Biochemist: The target is a fungal peptidylprolyl isomerase, an enzyme that interconverts cis and trans peptide bonds preceding proline.

Its sequence is: MVNLTIEYLRHGDGVFFPKPGDAVKIHYTGKLQSGLVFDSSVERNDAFIMIIGRGRAIRGWEEAILQISLGSKVLLTVPPELAYGSRGFPPHIPPNATLLFEVELLELNGLGYTDPISTVGNGSHA

The starting minibinder, 65 residues long, is: SVLAQARDVIERVRQGEARRYPFPGRRALREFRRRRNLTPEERRELEELLAILEEVLEAAERANQ

Modelled complex:
Amino acid sequence: MVNLTIEYLRHGDGVFFPKPGDAVKIHYTGKLQSGLVFDSSVERNDAFIMIIGRGRAIRGWEEAILQISLGSKVLLTVPPELAYGSRGFPPHIPPNATLLFEVELLELNGLGYTDPISTVGNGSHA
Amino acid sequence: SVLAQARDVIERVRQGEARRYPFPGRRALREFRRRRNLTPEERRELEELLAILEEVLEAAERANQ
């Protein structure tokens, strides 16, 4: 039986953690255990915003993202019970799939993180 | 079958059962569009289903705003 696991690739600030109802901005890349990427906001160059704790994501995300601080980058291993279950989501997510997600928490309640010293030259393009 | 999968995805989006994030409906739409080993009748039928899928995805995304 596989459990939800959170492995840190980079620790965040250790101070600001999402709470239910917060708006989170993230980048993610989702893979099957085979290595097949089935979705990535990074590939789209389109960071993703959602309200955490409202059931708008798979359960594994709802549980894990509340546990990481602003700026964290993590690898989530999500069992099918906390993802798409025995039905999967054809054609690309098979039944009973354990999913791997790289998730980076970029912003927490976008209005709460305004850096008055925004650097000019953060201009890499995707 | 690919047609049965497409119908299933449409129904799951309509019922709100598809998890929005990560958003597999849009990926599924793209994957269905790339399917190549179809008879002319299957291709026509799939195209009709994909038009419906796009509409229900748009509606679901709008409701999510």
């Amino acid at each position: 039986m596989v459990n939800l696991t959170i492995e840190y690739l980079r620790h965040g600030d250790g101070v600001f953690f999402p709470k239910p109802g917060d708006a989170v901005k993230i980048h993610y890349t989702g893979k099957l255990q085979s290595g097949l990427v089935f979705d990535s906001s990074v590939e789209r160059n389109d960071a993703f915003i959602m309200i955490i704790g409202r059931g708008r994501a798979i359960r594994g995300w709802e549980e894990a993202i509340l546990q990481i601080s602003l700026g964290s980058k993590v690898l989530l291993t999500v069992p099918p019970e906390l993802a798409y279950g025995s039905r999967g989501f054809p054609p690309h997510i098979p039944p009973n799939a354990t999913l791997l997600f790289e998730v980076e928490l970029l912003e927490l309640n976008g209005l709460g993180y305004t850096d008055p010293i925004s650097t000019v030259g953060n201009g890499s393009h995707a | 079958s690919v047609l049965a999968q497409a119908r299933d995805v449409i129904e799951r989006v309509r019922q709100g059962e598809a998890r929005r994030y990560p958003f597999p409906g849009r990926r599924a739409l793209r994957e269905f569009r790339r399917r190549r080993n179809l008879t002319p009748e299957e291709r026509r039928e799939l195209e009709e289903l994909l038009a419906i899928l796009e509409e229900v995805l748009e509606a679901a995304e709008r409701a999510n705003q």

Where does it sit?

Structural biologist: Over a hydrophobic pocket lined by target Y28, I58, W61 and F101, flanked by target loops spanning G55 to I58 and Y84 to I93. Every structure and change in binding here is computed, not measured.

Biochemist: Is R19→L predicted to improve binding, or is it a liability?

Structural biologist: Neither; it's neutral, so the starting design remains the parent. In the binder's loop, arginine only grazes target A57 and Y84, and leucine only grazes target R56. Neither seems to contribute much.

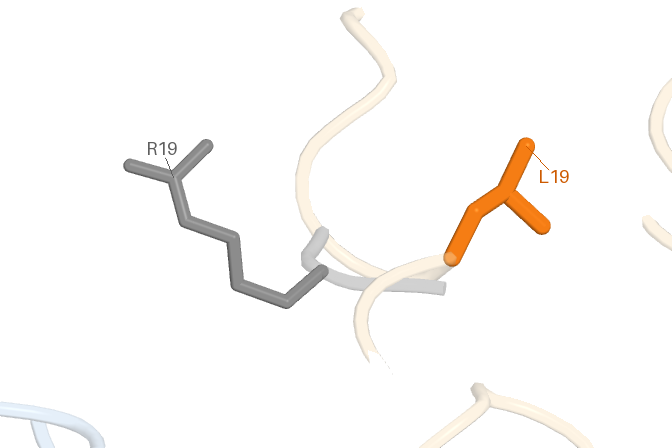
R19→L, with the parent laid onto the new pose and no target residue near enough to draw; close-ups show old side chains gray, new ones orange and target residues blue. In every panel, a dashed line is a polar contact in that particular model; a bond that most other predictions lack is treated as absent in the text.

Biochemist: Does R27→S leave the predicted affinity intact?

Structural biologist: No, it increases greatly, and this becomes the parent. In helix 2, arginine lies against target F38 and H92 and hydrogen-bonds to the V37 backbone. Serine instead rests on target D39 and hydrogen-bonds to H92. The backbones of binder P24 and A28 also bond to H92, and binder R30 forms a salt bridge with D39. The smaller residue probably lets the helix settle closer, outweighing the contacts binder D8 and E31 lose.

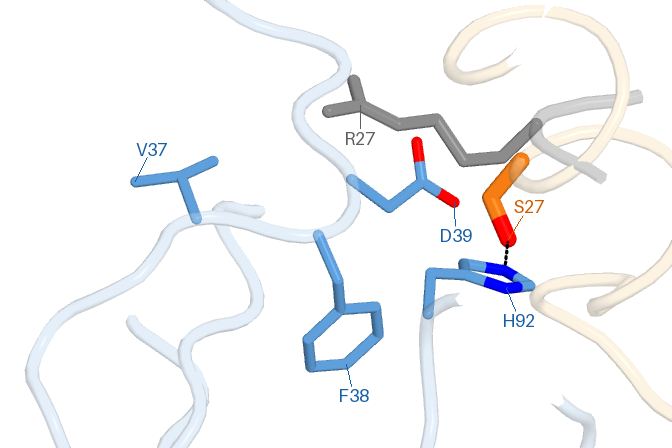
R27→S, with target V37, F38, D39 and H92.

Biochemist: Does Y21→E/A28→I show enhanced modelled affinity over the parent?

Structural biologist: No, sharply diminished. In the parent, loop residue Y21 covers target F48, M50, R56 and A57, while A28 bonds through its backbone to target H92. The variant cannot be placed reliably. Isoleucine might crowd that close approach, but this trial cannot separate the mutations.

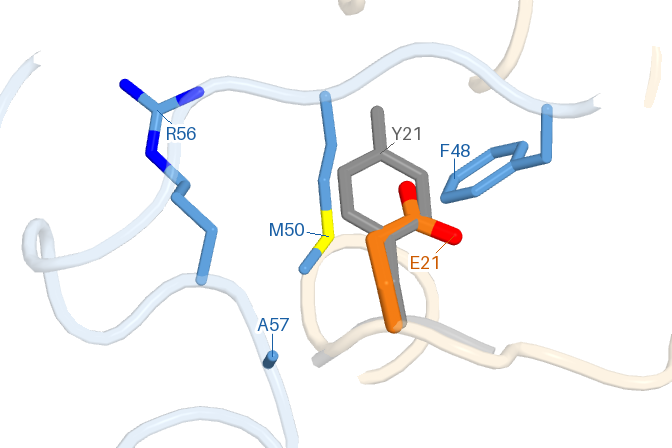
Y21→E, with target F48, M50, R56 and A57.

Biochemist: Is predicted binding worse or better with P24→I?

Structural biologist: Neither; about unchanged, so proline stays. Early in helix 2, both residues contact target Y84 and F89. Isoleucine adds target F38 and I93, but binder backbone bonds to H92 and Y84 disappear. The gains and losses may cancel.

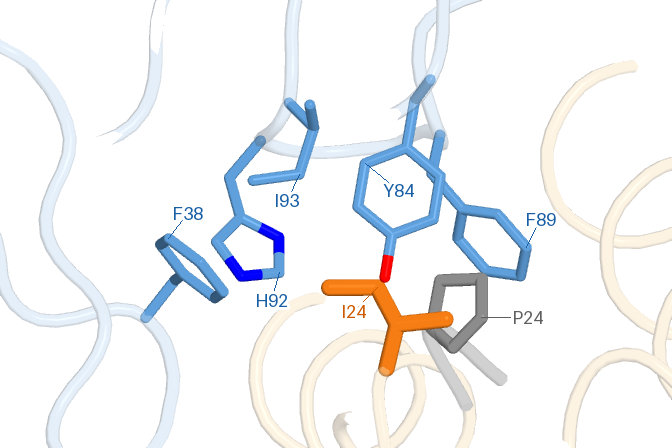
P24→I, with target F38, Y84, F89, H92 and I93.

Biochemist: What does E31→W/N64→W do to the modelled interaction?

Structural biologist: It tightens it greatly, and both mutations are carried forward. Binder E31 in helix 2 hardly reaches target P91 and H92, and N64 in helix 3 hardly reaches target R56. Each tryptophan packs against those same neighbours, so either could be responsible.

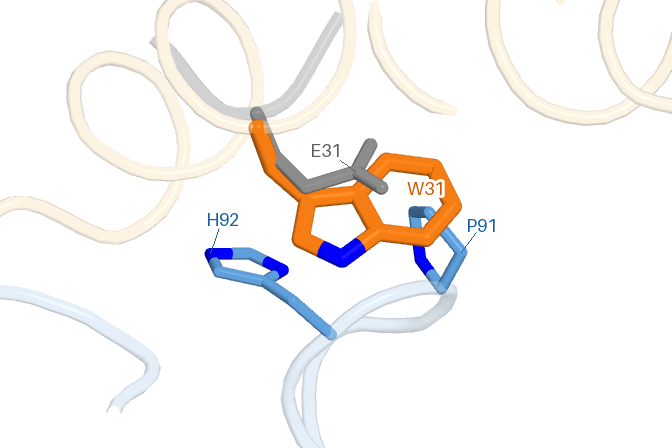
E31→W, with target P91 and H92.

Biochemist: Is the reversion W64→N expected to help binding, or is it a liability?

Structural biologist: Neither; it's neutral, and the parent keeps W64. Asparagine gives up the packing on target R56, which binder R20 takes up. Since W31 suffices without W64, the previous gain probably comes mainly from its ring covering target P91 and H92.

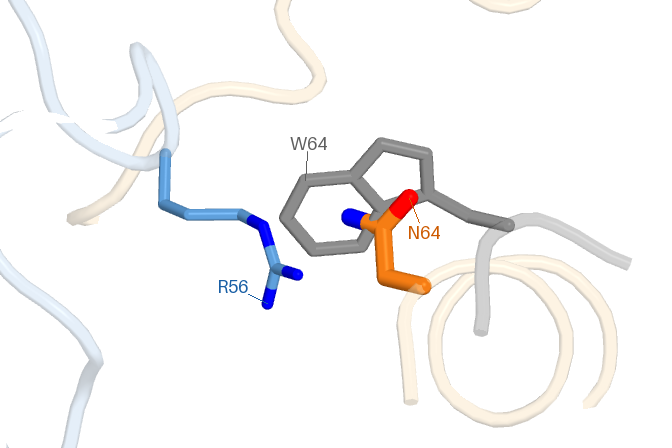
W64→N, with target R56.

Biochemist: Does V9→L leave the computed affinity intact?

Structural biologist: No, it drops steeply. Both side chains reach from helix 1 to target F89, but binder A28 loses its backbone bond to target H92. Leucine's extra bulk may disturb the fit against that loop, though the contacts hardly explain so large a drop.

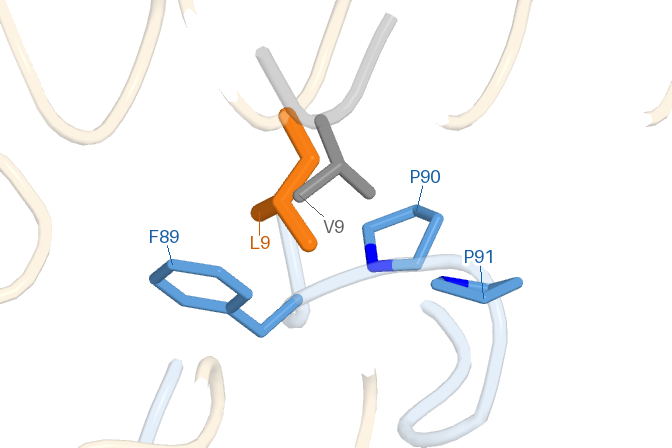
V9→L, with target F89, P90 and P91.

Biochemist: Does E17→Q/P22→L enhance predicted affinity over the parent?

Structural biologist: No, it's much diminished. In the binder's loop, E17 forms a salt bridge with target R87, while P22 fills the hydrophobic pocket and bonds through its backbone to target Y84. Neither replacement keeps a stable contact. Proline plausibly suits an enzyme that recognizes prolines, but the lost charge may matter too.

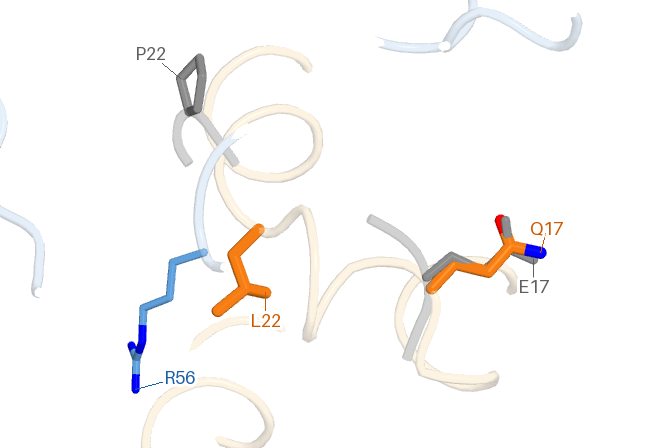
E17→Q/P22→L, with the parent laid onto the new pose and target R56 drawn.

Biochemist: Is modelled binding worse or better with R12→E/E17→L?

Structural biologist: Worse. Binder R12, in helix 1, sits near the similarly charged target R87 and bonds to the G88 backbone. Glutamate pairs with R87 and still touches target F89, but the G88 bond goes, as does binder E17's salt bridge. Relocating the acid apparently doesn't repay those losses.

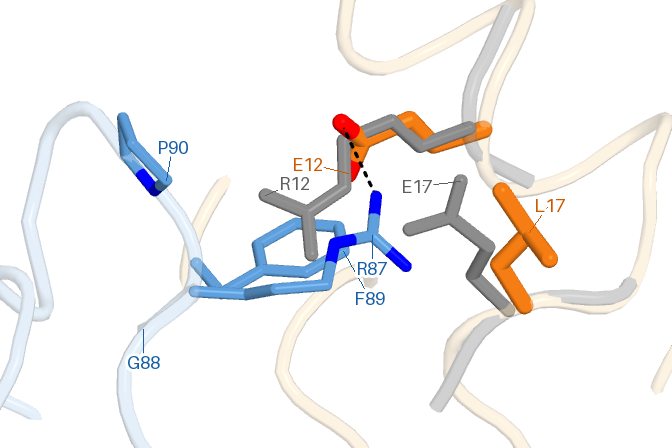
R12→E/E17→L, with target R87, G88, F89 and P90.

Biochemist: Tell me what E17→D/P22→S does to the predicted interaction.

Structural biologist: It loosens it severely. The binder shifts, and neither new residue holds onto the target. Aspartate may be too short for target R87, and serine too small and polar for the pocket; their shares are unresolved.

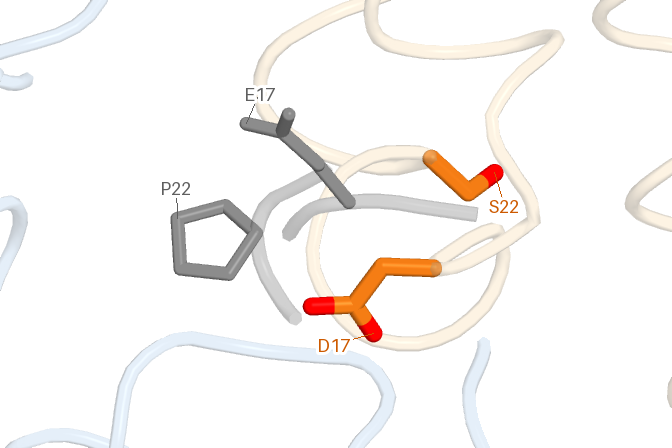
E17→D/P22→S, with the parent laid onto the new pose and no target residue near enough to draw.

Biochemist: Does R12→H/P22→Y improve computed binding, or is it a liability?

Structural biologist: It's a serious liability. No dependable pose emerges, so the new contacts are unknown. Tyrosine may be too large for proline's place in the pocket, and histidine may miss arginine's bond to target G88.

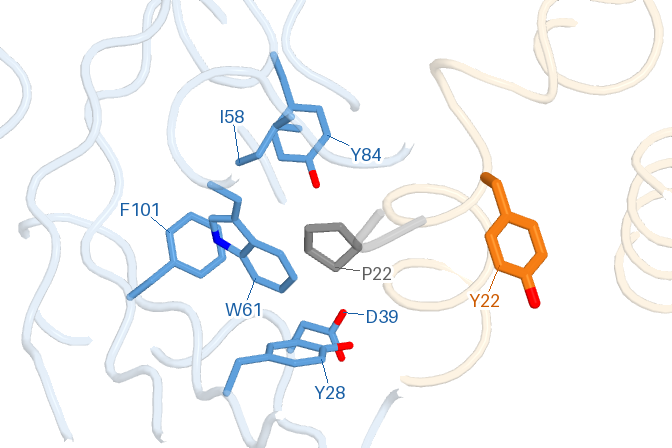
P22→Y, with the variant laid onto the parent's pose beside target Y28, D39, I58, W61, Y84 and F101.

Biochemist: Does predicted affinity stay intact with V13→A/W31→I?

Structural biologist: No, it falls a long way. In helix 1, alanine loses valine's glancing contact with target F89, while isoleucine in helix 2 still meets target P91 and H92. Binder A18 also leaves F89, and Y21 leaves target R56 and A57. Either smaller side chain could alter how the binder sits.

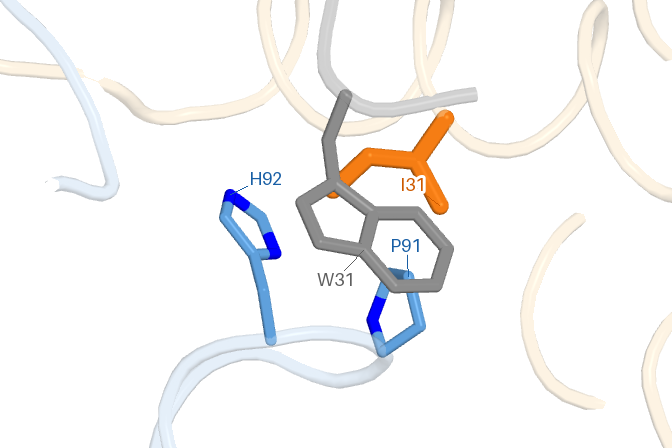
W31→I, with target P91 and H92.

Biochemist: Does S27→T show enhanced computed affinity over the parent?

Structural biologist: No, diminished. Threonine hydrogen-bonds to target D39 instead of H92, and the backbones of binder P24 and A28 lose H92 too. As with arginine, extra bulk here seems to prevent the helix's close approach.

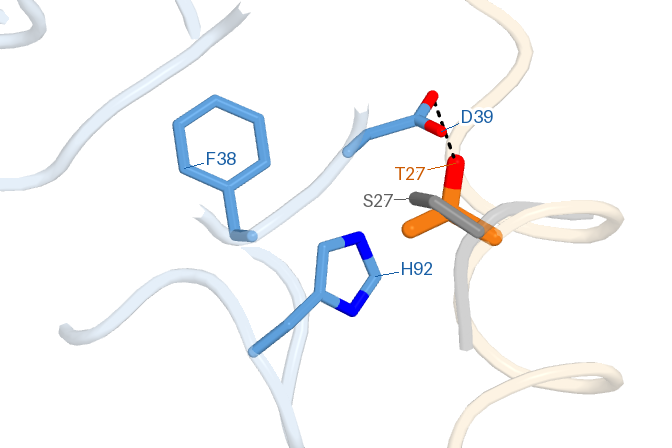
S27→T, with target F38, D39 and H92.

Biochemist: Is binding expected to be worse or better with V13→A/A28→G?

Structural biologist: Much worse. Binder position 13 again loses its light touch on target F89, and glycine lacks alanine's backbone bond to target H92. Glycine may loosen helix 2, but both trials containing V13→A also separate binder A18 from F89, so either mutation is suspect.

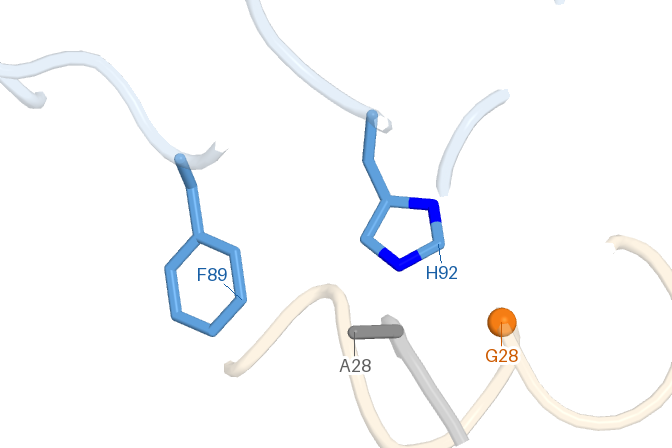
A28→G, with target F89 and H92.

Biochemist: What does Y21→E alone do to the modelled interaction?

Structural biologist: It tightens it, giving a new parent. Glutamate loses target M50 but retains packing on F48, R56 and A57 and the backbone pairing with R56 and I58. Its charge may suit nearby R56, although no salt bridge appears. This points to A28→I as the likely problem in the earlier pair, albeit on a different parent.

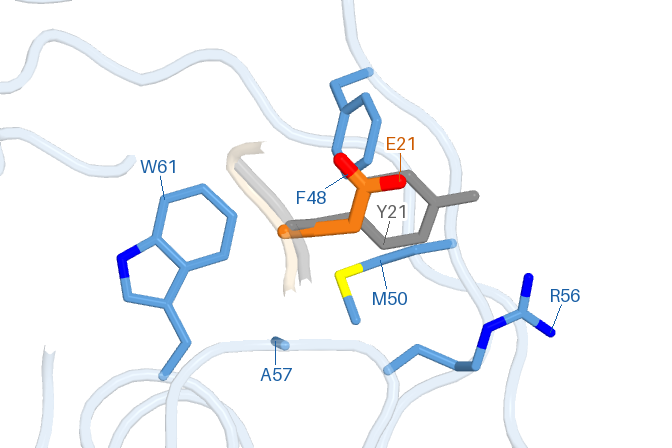
Y21→E, with target F48, M50, R56, A57 and W61.

Biochemist: Is R20→K/S27→K predicted to improve binding, or is it a liability?

Structural biologist: A major liability. In the parent, loop residue R20 bonds to the target G55 backbone and lies against A57 and I58, while S27 bonds to target H92. The variant has no trustworthy pose. Crowding by lysine at 27 would fit the arginine and threonine results, but R20→K may contribute.

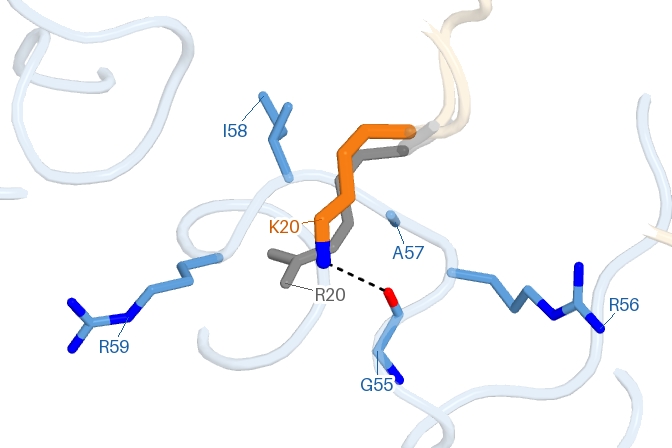
R20→K, with target G55, R56, A57, I58 and R59.

Biochemist: Does W64→R leave the modelled affinity intact?

Structural biologist: No, it drops. The backbone bond to target R56 survives, but the packing goes. Because asparagine is tolerated here with little contact, repulsion between the arginines is a likelier cause than the missing ring.

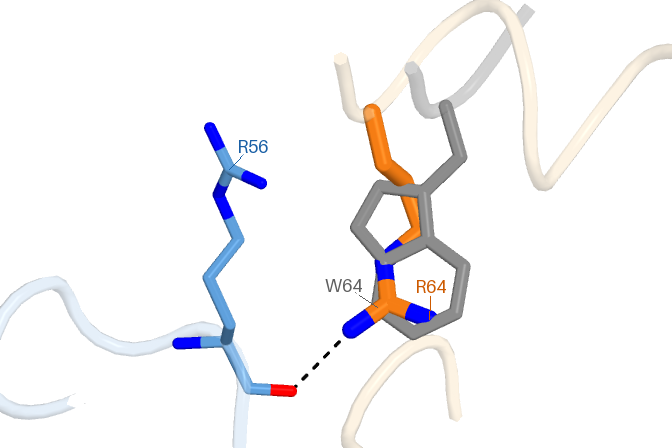
W64→R, with target R56.

Biochemist: Which design comes out best?

Structural biologist: The one carrying Y21→E/R27→S/E31→W/N64→W. It has a confidently modelled interface and is predicted to bind far better than the start.

Its sequence is: SVLAQARDVIERVRQGEARREPFPGRSALRWFRRRRNLTPEERRELEELLAILEEVLEAAERAWQ

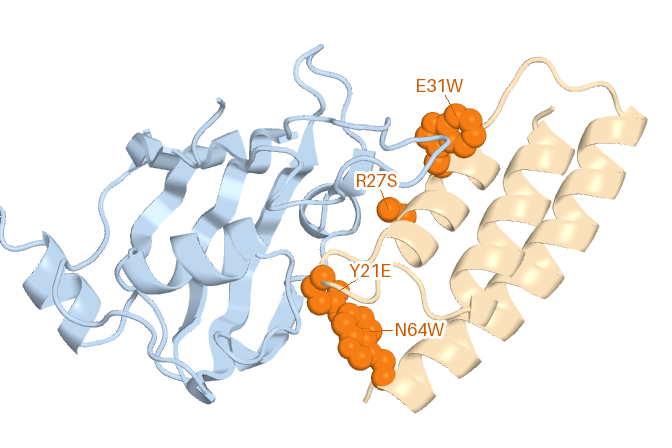
The whole final complex, with the target pale blue, the binder pale orange and side chains that differ from the start as orange spheres.

Biochemist: So what does this target want from a binder?

Structural biologist: The predictions favor a loop that seats P22 in the hydrophobic pocket and pairs E17 with target R87, though both are changed only alongside other mutations. Binder position 21 pairs its backbone with target R56 and I58, and does better as glutamate than tyrosine.

In helix 2, they favor a small serine at 27 and probably alanine at 28, allowing hydrogen bonds to target H92, with a broad tryptophan at 31 over target P91 and H92. In helix 1, they favor valine at 9 against target F89.

They argue against extra bulk at binder positions 9 and 27, a positive charge at 64 and, less certainly, shrinking V13 or replacing P22 or A28. Added hydrophobic contact that costs backbone hydrogen bonds, as at 24, brings no predicted gain.